# Sequence edits in a minibinder against a PaaX-like Cas2-like domain protein

The target was the transcriptional repressor PaaX-like central Cas2-like domain-containing protein from Candidatus Yanofskybacteria.

Target sequence: MNKSKNKGTKTLKNVRAFGVVKTILAVLQETVGITIKSFFPHPYSHIFCNHKNKQDFYLAIHRLNKRGLIKKIDGTFRLTRRGEKEAFFAHLDAQALLYKPKKLKWDGYWRMIIFDVPEKKRKYRDYLRQMLKTLGFKELQKSTWVTPYPIPDFLKELLWEERIKRFTRFINIKEIDYDQDLKKSFGLVKN

Starting binder sequence: MSFFSPALRILNRLSPKRQLRLAKKLYAYFAQIYKETPESDPEYKKVLEKALDYIQKIIKKNSR

Predicted starting complex, target first:
């Protein structure tokens, strides 16, 4: 049974379907729109791209349209404003999974992010907290997060997002008092 | 022939700046999908590995 959500009964169809949807979103972010012919350009597309691939494309387009993430204008599929927003956060999520701080000698500076996001924007506050956890930041106290590593560019994009930027501060710090436990949590302590 | 081949073809036809931006997005998504693809589908993992290798070459070429 491949109908369950991805909860311990992993389905290969769900993984592949997300891959097709994500691919289309990425292409739409970097083009002015797509058509079937722009994606499958050869008159012999049935030879070079099997029937299953076209079916997967049509299904993905249907799902994206049903969710209001794309629309068809003058024969082309383009992102809606909601689609642009969802693609932005989906890209950040994917980048976070790739984030591996380089194994560099520590430069002696700490990077701190402080935020105070109002309750009416708690959805964005919770997203930011989860992102910082995923990237390996340590919470020193409520809404105060620290890392010894430079801030990756995609995190800077999130911090500059219009709904978040006015409630956050980035601070580069030379020294934190009583930091031995903090150093240990990042593997920066030898004897 | 995998579904990813048409996306890679579009990638190759973009300006170098757009090519780099799209390649970085595709790399991130394909790597995420690779991690989420179960070991019981090794054929799909191989397709993703080839696509990731190709995309990484594009990123390196356009990162100067």
């Amino acid at each position: 049974m491949n109908k369950s959500k991805n909860k311990g009964t992993k389905t290969l169809k769900n993984v592949r379907a997300f891959g097709v949807v994500k691919t289309i979103l990425a292409v739409l972010q970097e083009t002015v729109g797509i058509t079937i012919k722009s994606f499958f350009p050869h008159p012999y597309s049935h030879i070079f791209c099997n029937h299953k691939n076209k079916q997967d494309f049509y299904l993905a387009i249907h799902r994206l349209n049903k969710r209001g993430l794309i629309k068809k204008i003058d024969g082309t599929f383009r992102l809606t404003r909601r689609g642009e927003k969802e693609a932005f956060f989906a890209h950040l999520d994917a980048q976070a999974l790739l984030y591996k701080p380089k194994k560099l000698k520590w430069d002696g500076y700490w990077r701190m992010i402080i935020f105070d996001v109002p309750e009416k924007k708690r959805k964005y506050r919770d997203y930011l907290r989860q992102m910082l956890k995923t990237l390996g930041f340590k919470e020193l106290q409520k809404s105060t997060w620290v890392t010894p590593y430079p801030i990756p560019d995609f995190l800077k994009e999130l911090l500059w997002e219009e709904r978040i930027k006015r409630f956050t501060r980035f601070i580069n710090i030379k020294e934190i008092d009583y930091d031995q436990d903090l150093k240990k949590s990042f593997g920066l302590v030898k004897n | 022939m995998s579904f990813f081949s048409p996306a890679l073809r579009i990638l190759n036809r973009l300006s170098p700046k757009r090519q780099l931006r799209l390649a970085k997005k595709l790399y991130a998504y394909f790597a995420q999908i690779y991690k989420e693809t179960p070991e019981s589908d090794p054929e799909y993992k191989k397709v993703l590995e080839k696509a990731l290798d190709y995309i990484q070459k594009i990123i390196k070429k356009n990162s100067r």

All structures and all effects of sequence changes were computed, and none was measured.

## Binder helix 2 facing target T23 and E30

In the first step, introducing F30Y into binder helix 2 greatly weakened predicted binding. F30 had only grazed target T23. The variant could not be placed reliably on the target, so the cost of the added hydroxyl could not be traced to a contact.

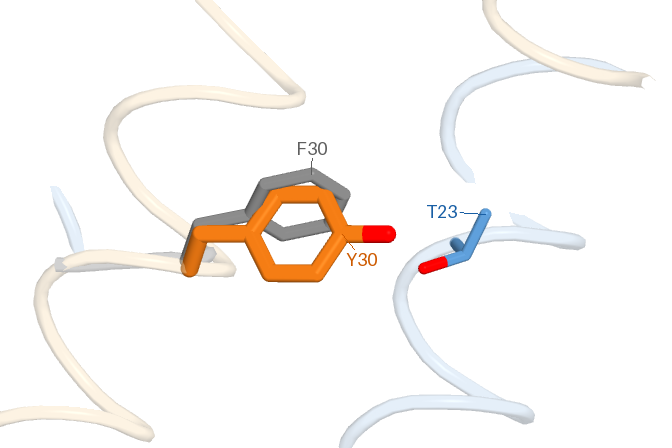
F30Y laid onto the earlier design's pose near target T23, with the old side chain in gray, the new one in orange and target residues in blue. Dashes in these pictures mark polar contacts in a single prediction; only those that persist from model to model count as bonds in the text.

According to the prediction, the L22I variant bound worse than the best design so far, still the starting sequence. L22, in helix 2, had rested against target A26, V27 and E30, whereas the variant's placement was uncertain. Isoleucine branches closer to the backbone and may have fitted this surface poorly.

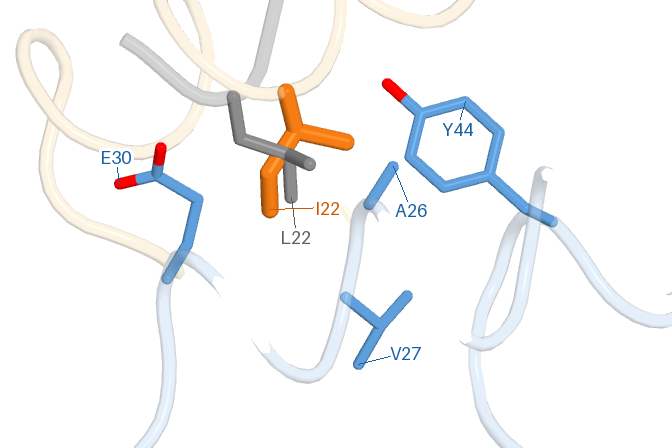
L22I beside target A26, V27 and E30.

Relative to the starting design, R21K in helix 2 made the modelled interaction much weaker. R21 had lain against target E30 and formed a salt bridge with it. No dependable complex emerged with lysine, which keeps the charge but lacks the broad guanidinium group, so charge alone appeared insufficient.

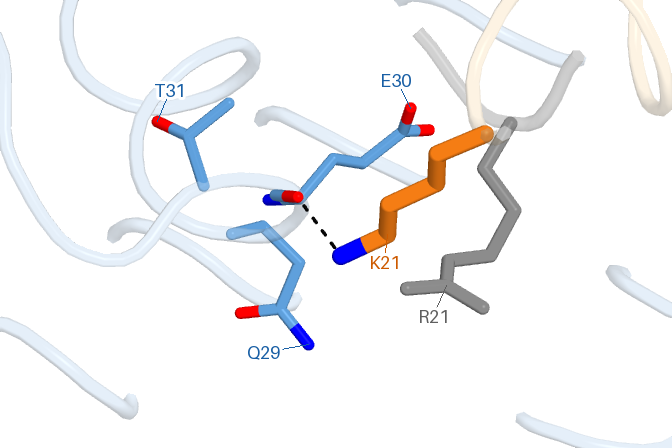
R21K near target Q29, E30 and T31.

With R18E, also in helix 2, predicted binding stayed about the same, and the edit was not kept. R18 had made a salt bridge to target E30 and a hydrogen bond to its backbone, while glutamate made no lasting contact. This arginine thus seemed more dispensable than R21.

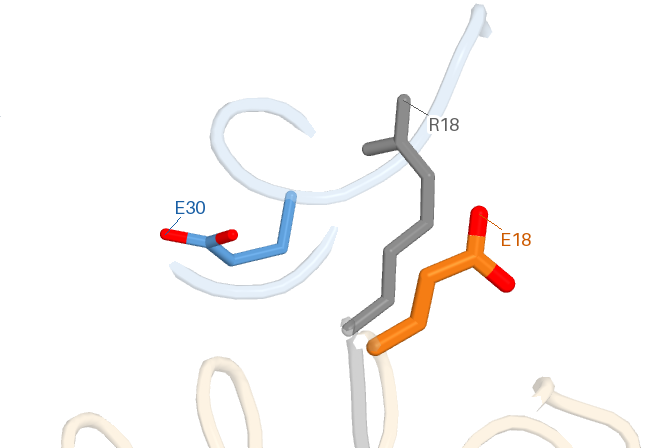
R18E near target E30.

The Y29I variant was predicted to bind better than the starting design and became the best design so far. Y29, in helix 2, had touched target K22, A26, A90, H91 and A94 and hydrogen-bonded to the H91 backbone. Of these, isoleucine retained only K22, while binder K25 gained a hydrogen bond to target Q29 and binder E36 reached target V15. The smaller side chain may have let the helix settle more favorably.

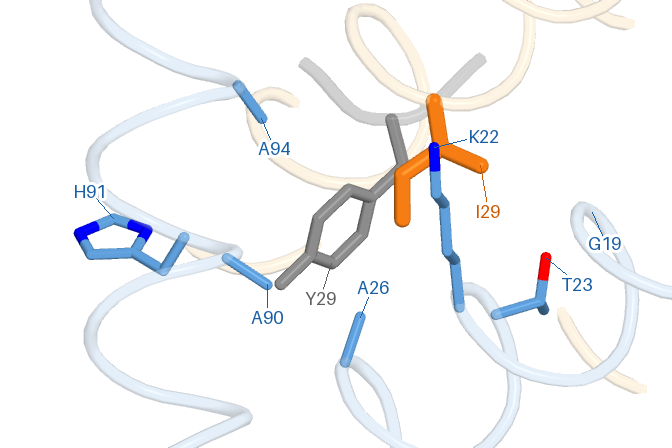
Y29I among target K22, A26, A90, H91 and A94.

## The binder's N-terminal region and the target surface around H91

Relative to the best design so far, F3L with D41L made the predicted interaction weaker, and both were dropped. In helix 1, F3 had contacted target G19, V20 and T23, and leucine contacted V20, T23, I24, F39 and F57. In the loop after helix 2, L41 packed against target L12, which aspartate had only brushed. The broader nonpolar contacts did not explain the loss.

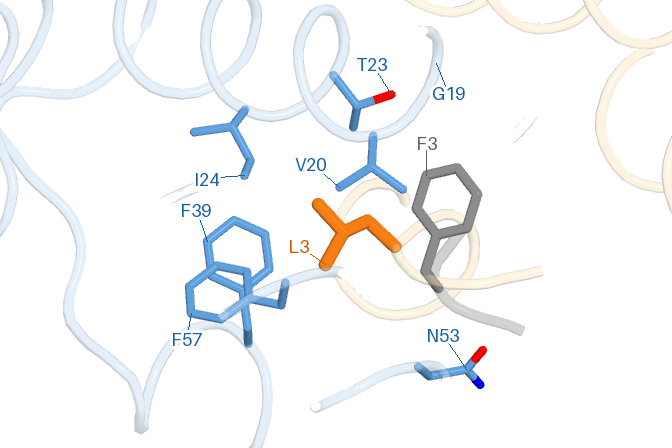
F3L beside target V20, T23, I24, F39 and F57.

Introducing S2D, P6G and K25N together improved predicted binding, and all three were carried forward. Near the N-terminus, D2 lightly touched target F48, C49 and N53, where serine had grazed N53. In helix 1, G6 loosened the contact that proline had made with target F39. In helix 2, N25 gave up lysine's salt bridge to target E30 and hydrogen bond to Q29, and instead hydrogen-bonded to target H91 and Q95. A short amide may have suited those polar residues, but no edit was tested separately.

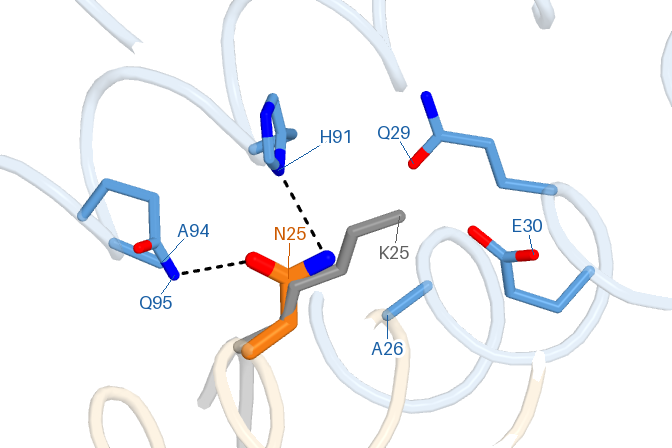
K25N among target Q29, E30, H91 and Q95.

According to the prediction, the K24Q variant bound much like the best design so far, and it was set aside. At this helix 2 position, lysine and glutamine both merely skimmed target Q95 and L98, suggesting that the positive charge contributed little.

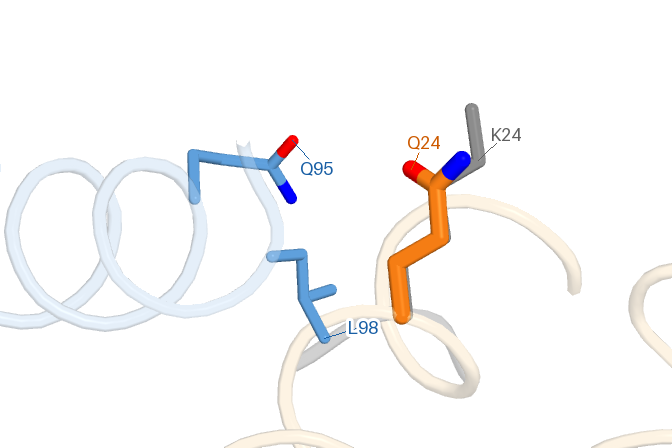
K24Q near target Q95 and L98.

The combination of R18Y, K24D and T37V weakened the modelled interaction and was not retained. Y18 lost the salt bridge to target E30, D24 made a backbone hydrogen bond with target Q95, and V37, in the loop after helix 2, pressed closer to target L12. Binder N25 lost its hydrogen bond to target H91. Since R18E had been tolerated, the missing salt bridge was unlikely to be the whole explanation.

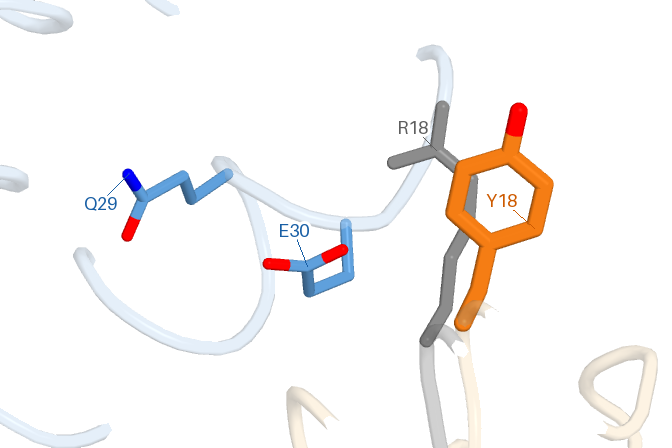
R18Y near target Q29 and E30.

When K24Q and A51M were introduced together, predicted binding improved, and this variant became the best design so far. Q24 now hydrogen-bonded to target H91 and lay against Q95 and L98, while binder F4 gained contact with target G19 and V20. Position 51, in helix 3, made no stable target contact with either side chain. Because K24Q alone had changed little, methionine may have acted indirectly through the binder's fold, although it was never tested alone.

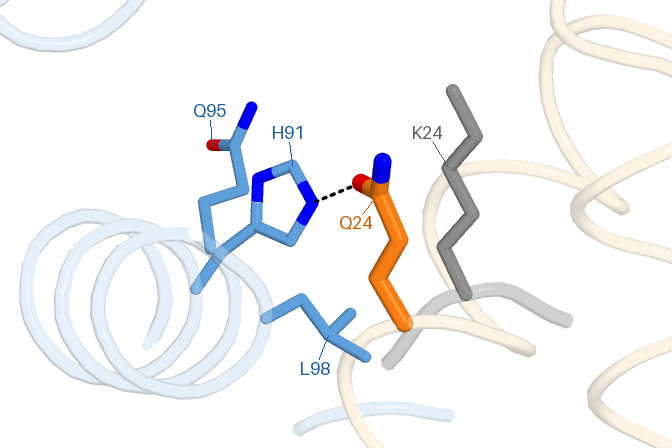
K24Q beside target H91, Q95 and L98.

## The target helix from L12 to T23 and its neighboring surfaces

The variant carrying T37A and K50S was predicted to bind about as well as the best design so far and was not kept. Loop position 37 still only grazed target L12, and position 50 in helix 3 remained out of steady contact, consistent with minor roles for both.

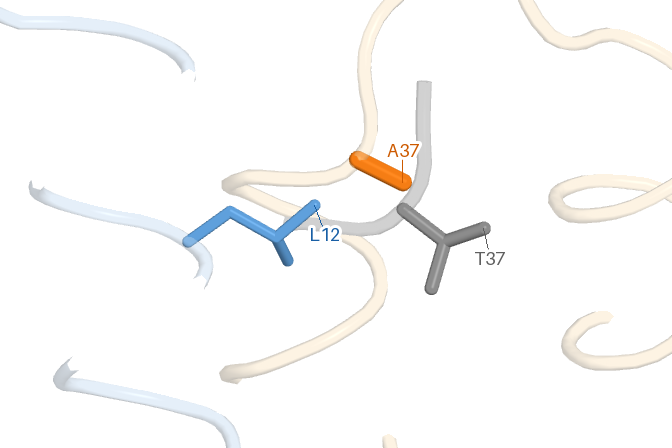
T37A near target L12.

Relative to the best design so far, F4Y with A28V made the predicted interaction weaker, and the pair was dropped. In helix 1, Y4 stayed against target G19 but exchanged packing on V20 for a hydrogen bond to its backbone. In helix 2, V28 extended alanine's contact with target A94 to L97 and L98, while binder I29 lost target T23. A hydroxyl may have been costly on the largely nonpolar surface around target V20.

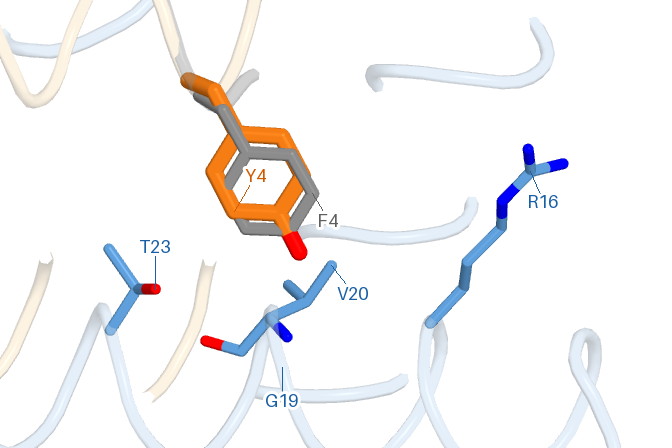
F4Y beside target G19 and V20.

Introducing A7L and R9K into helix 1 sharply weakened predicted binding, and neither was kept. A7 had sat against target F39, whereas leucine contacted T23. K9 lost arginine's hydrogen bond to the target F39 backbone. Binder F3 also lost target I24, and binder F4 lost target G19 and V20. Extra bulk, the missing hydrogen bond or both may have unseated the helix.

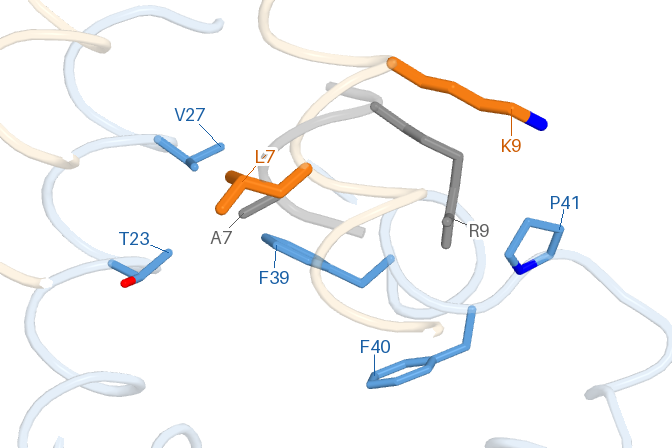
A7L and R9K near target T23, F39, F40 and P41.

According to the prediction, the Y44F variant bound worse than the best design so far, so tyrosine stayed. In helix 3, phenylalanine packed against target R16, which tyrosine had scarcely reached. Elsewhere, binder Q24 switched its hydrogen bond from target H91 to Q95, and binder I29 lost target T23. Removing the hydroxyl may have shifted the binder, but the local contact did not explain the loss.

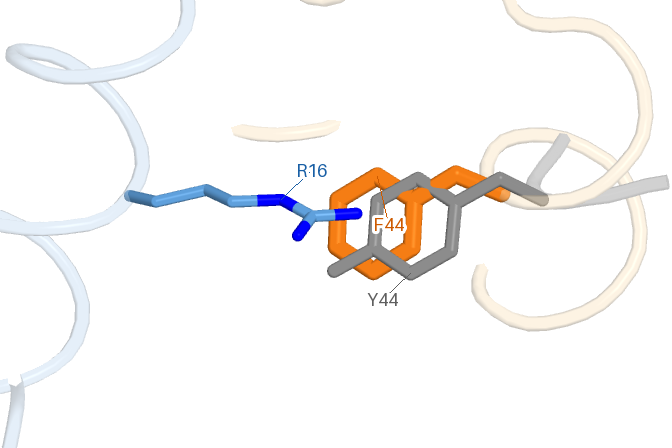
Y44F beside target R16.

I33M left the modelled interaction neither stronger nor weaker and was not adopted. In helix 2, isoleucine had covered target V15 and R16, and methionine covered V15, F18 and G19. The site appeared to accept either nonpolar shape.

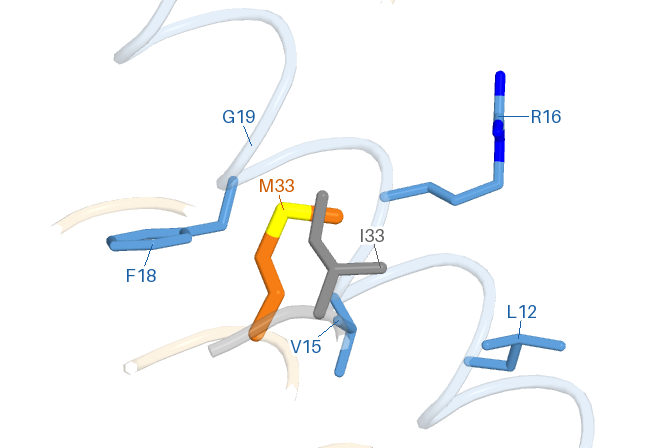
I33M among target V15, R16, F18 and G19.

With A28V and D41E, predicted binding stayed about the same, and the design was left unchanged. V28 again reached target A94, L97 and L98, and loop position 41 had no lasting contact with either acidic residue. This pointed toward F4Y as the likelier cause of the earlier loss alongside A28V, without proving it.

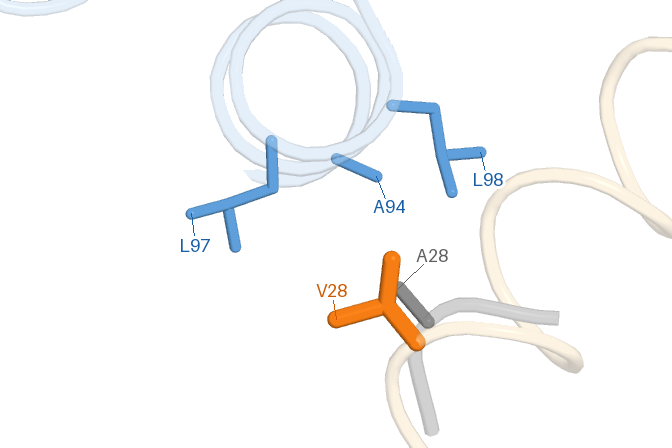
A28V beside target A94, L97 and L98.

The variant combining Y44F and R64Q was predicted to bind worse than the best design so far and was discarded. F44 again lay against target R16, with the same hydrogen-bond switch at binder Q24 and the same lost contact at binder I29. The C-terminal position 64 made no steady target contact before or after, and the result resembled that of Y44F alone.

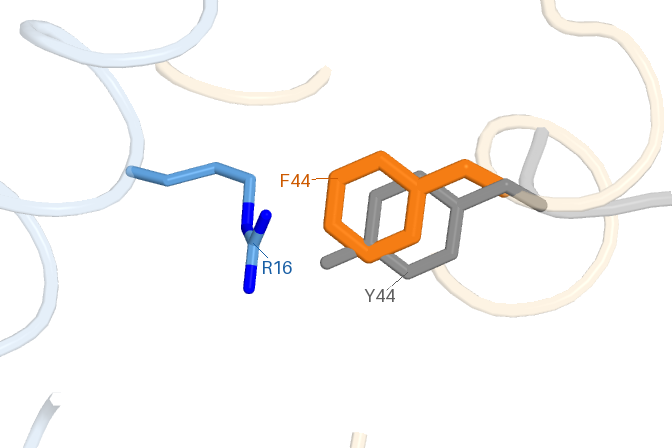
Y44F near target R16.

## The final design and the target's preferences

The best design overall carried S2D, P6G, K24Q, K25N, Y29I and A51M. Its modelled interface was confident, and its predicted binding was far better than that of the starting design.

Final binder sequence: MDFFSGALRILNRLSPKRQLRLAQNLYAIFAQIYKETPESDPEYKKVLEKMLDYIQKIIKKNSR

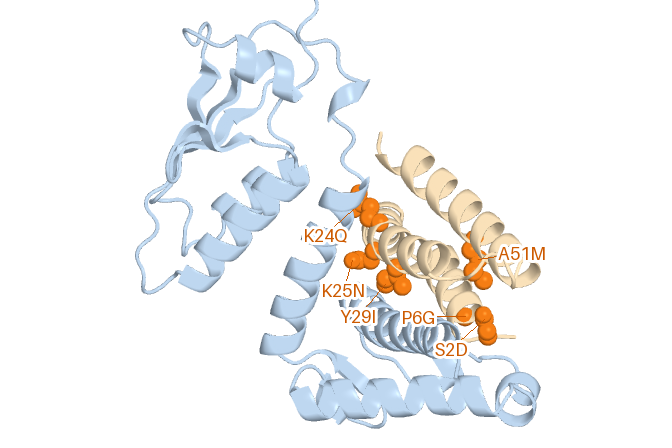
The final complex, with the target in pale blue, the binder in pale orange and side chains that differ from the start as orange spheres.

The predictions favored a largely nonpolar interface along target V15 to V27 and around F39. Binder helix 1 supplied phenylalanines at positions 3 and 4, a small residue at 7, an arginine at 9 reaching the target F39 backbone, and isoleucine at 10. Positions 3, 4, 7 and 9 were changed only in combinations, so their individual requirements remained uncertain.

In binder helix 2, the predictions favored arginine at 21 against target E30, leucine at 22 against target A26 and V27, isoleucine over tyrosine at 29, and either isoleucine or methionine at 33. Neutral amides at 24 and 25 faced target H91 and appeared in the improving combinations.

The single edits to avoid, by prediction, were F30Y, R21K, L22I and Y44F, all of them chemically conservative. Added contacts were an unreliable guide, since extra nonpolar packing at binder positions 28, 37, 41 and 44 never accompanied a predicted gain.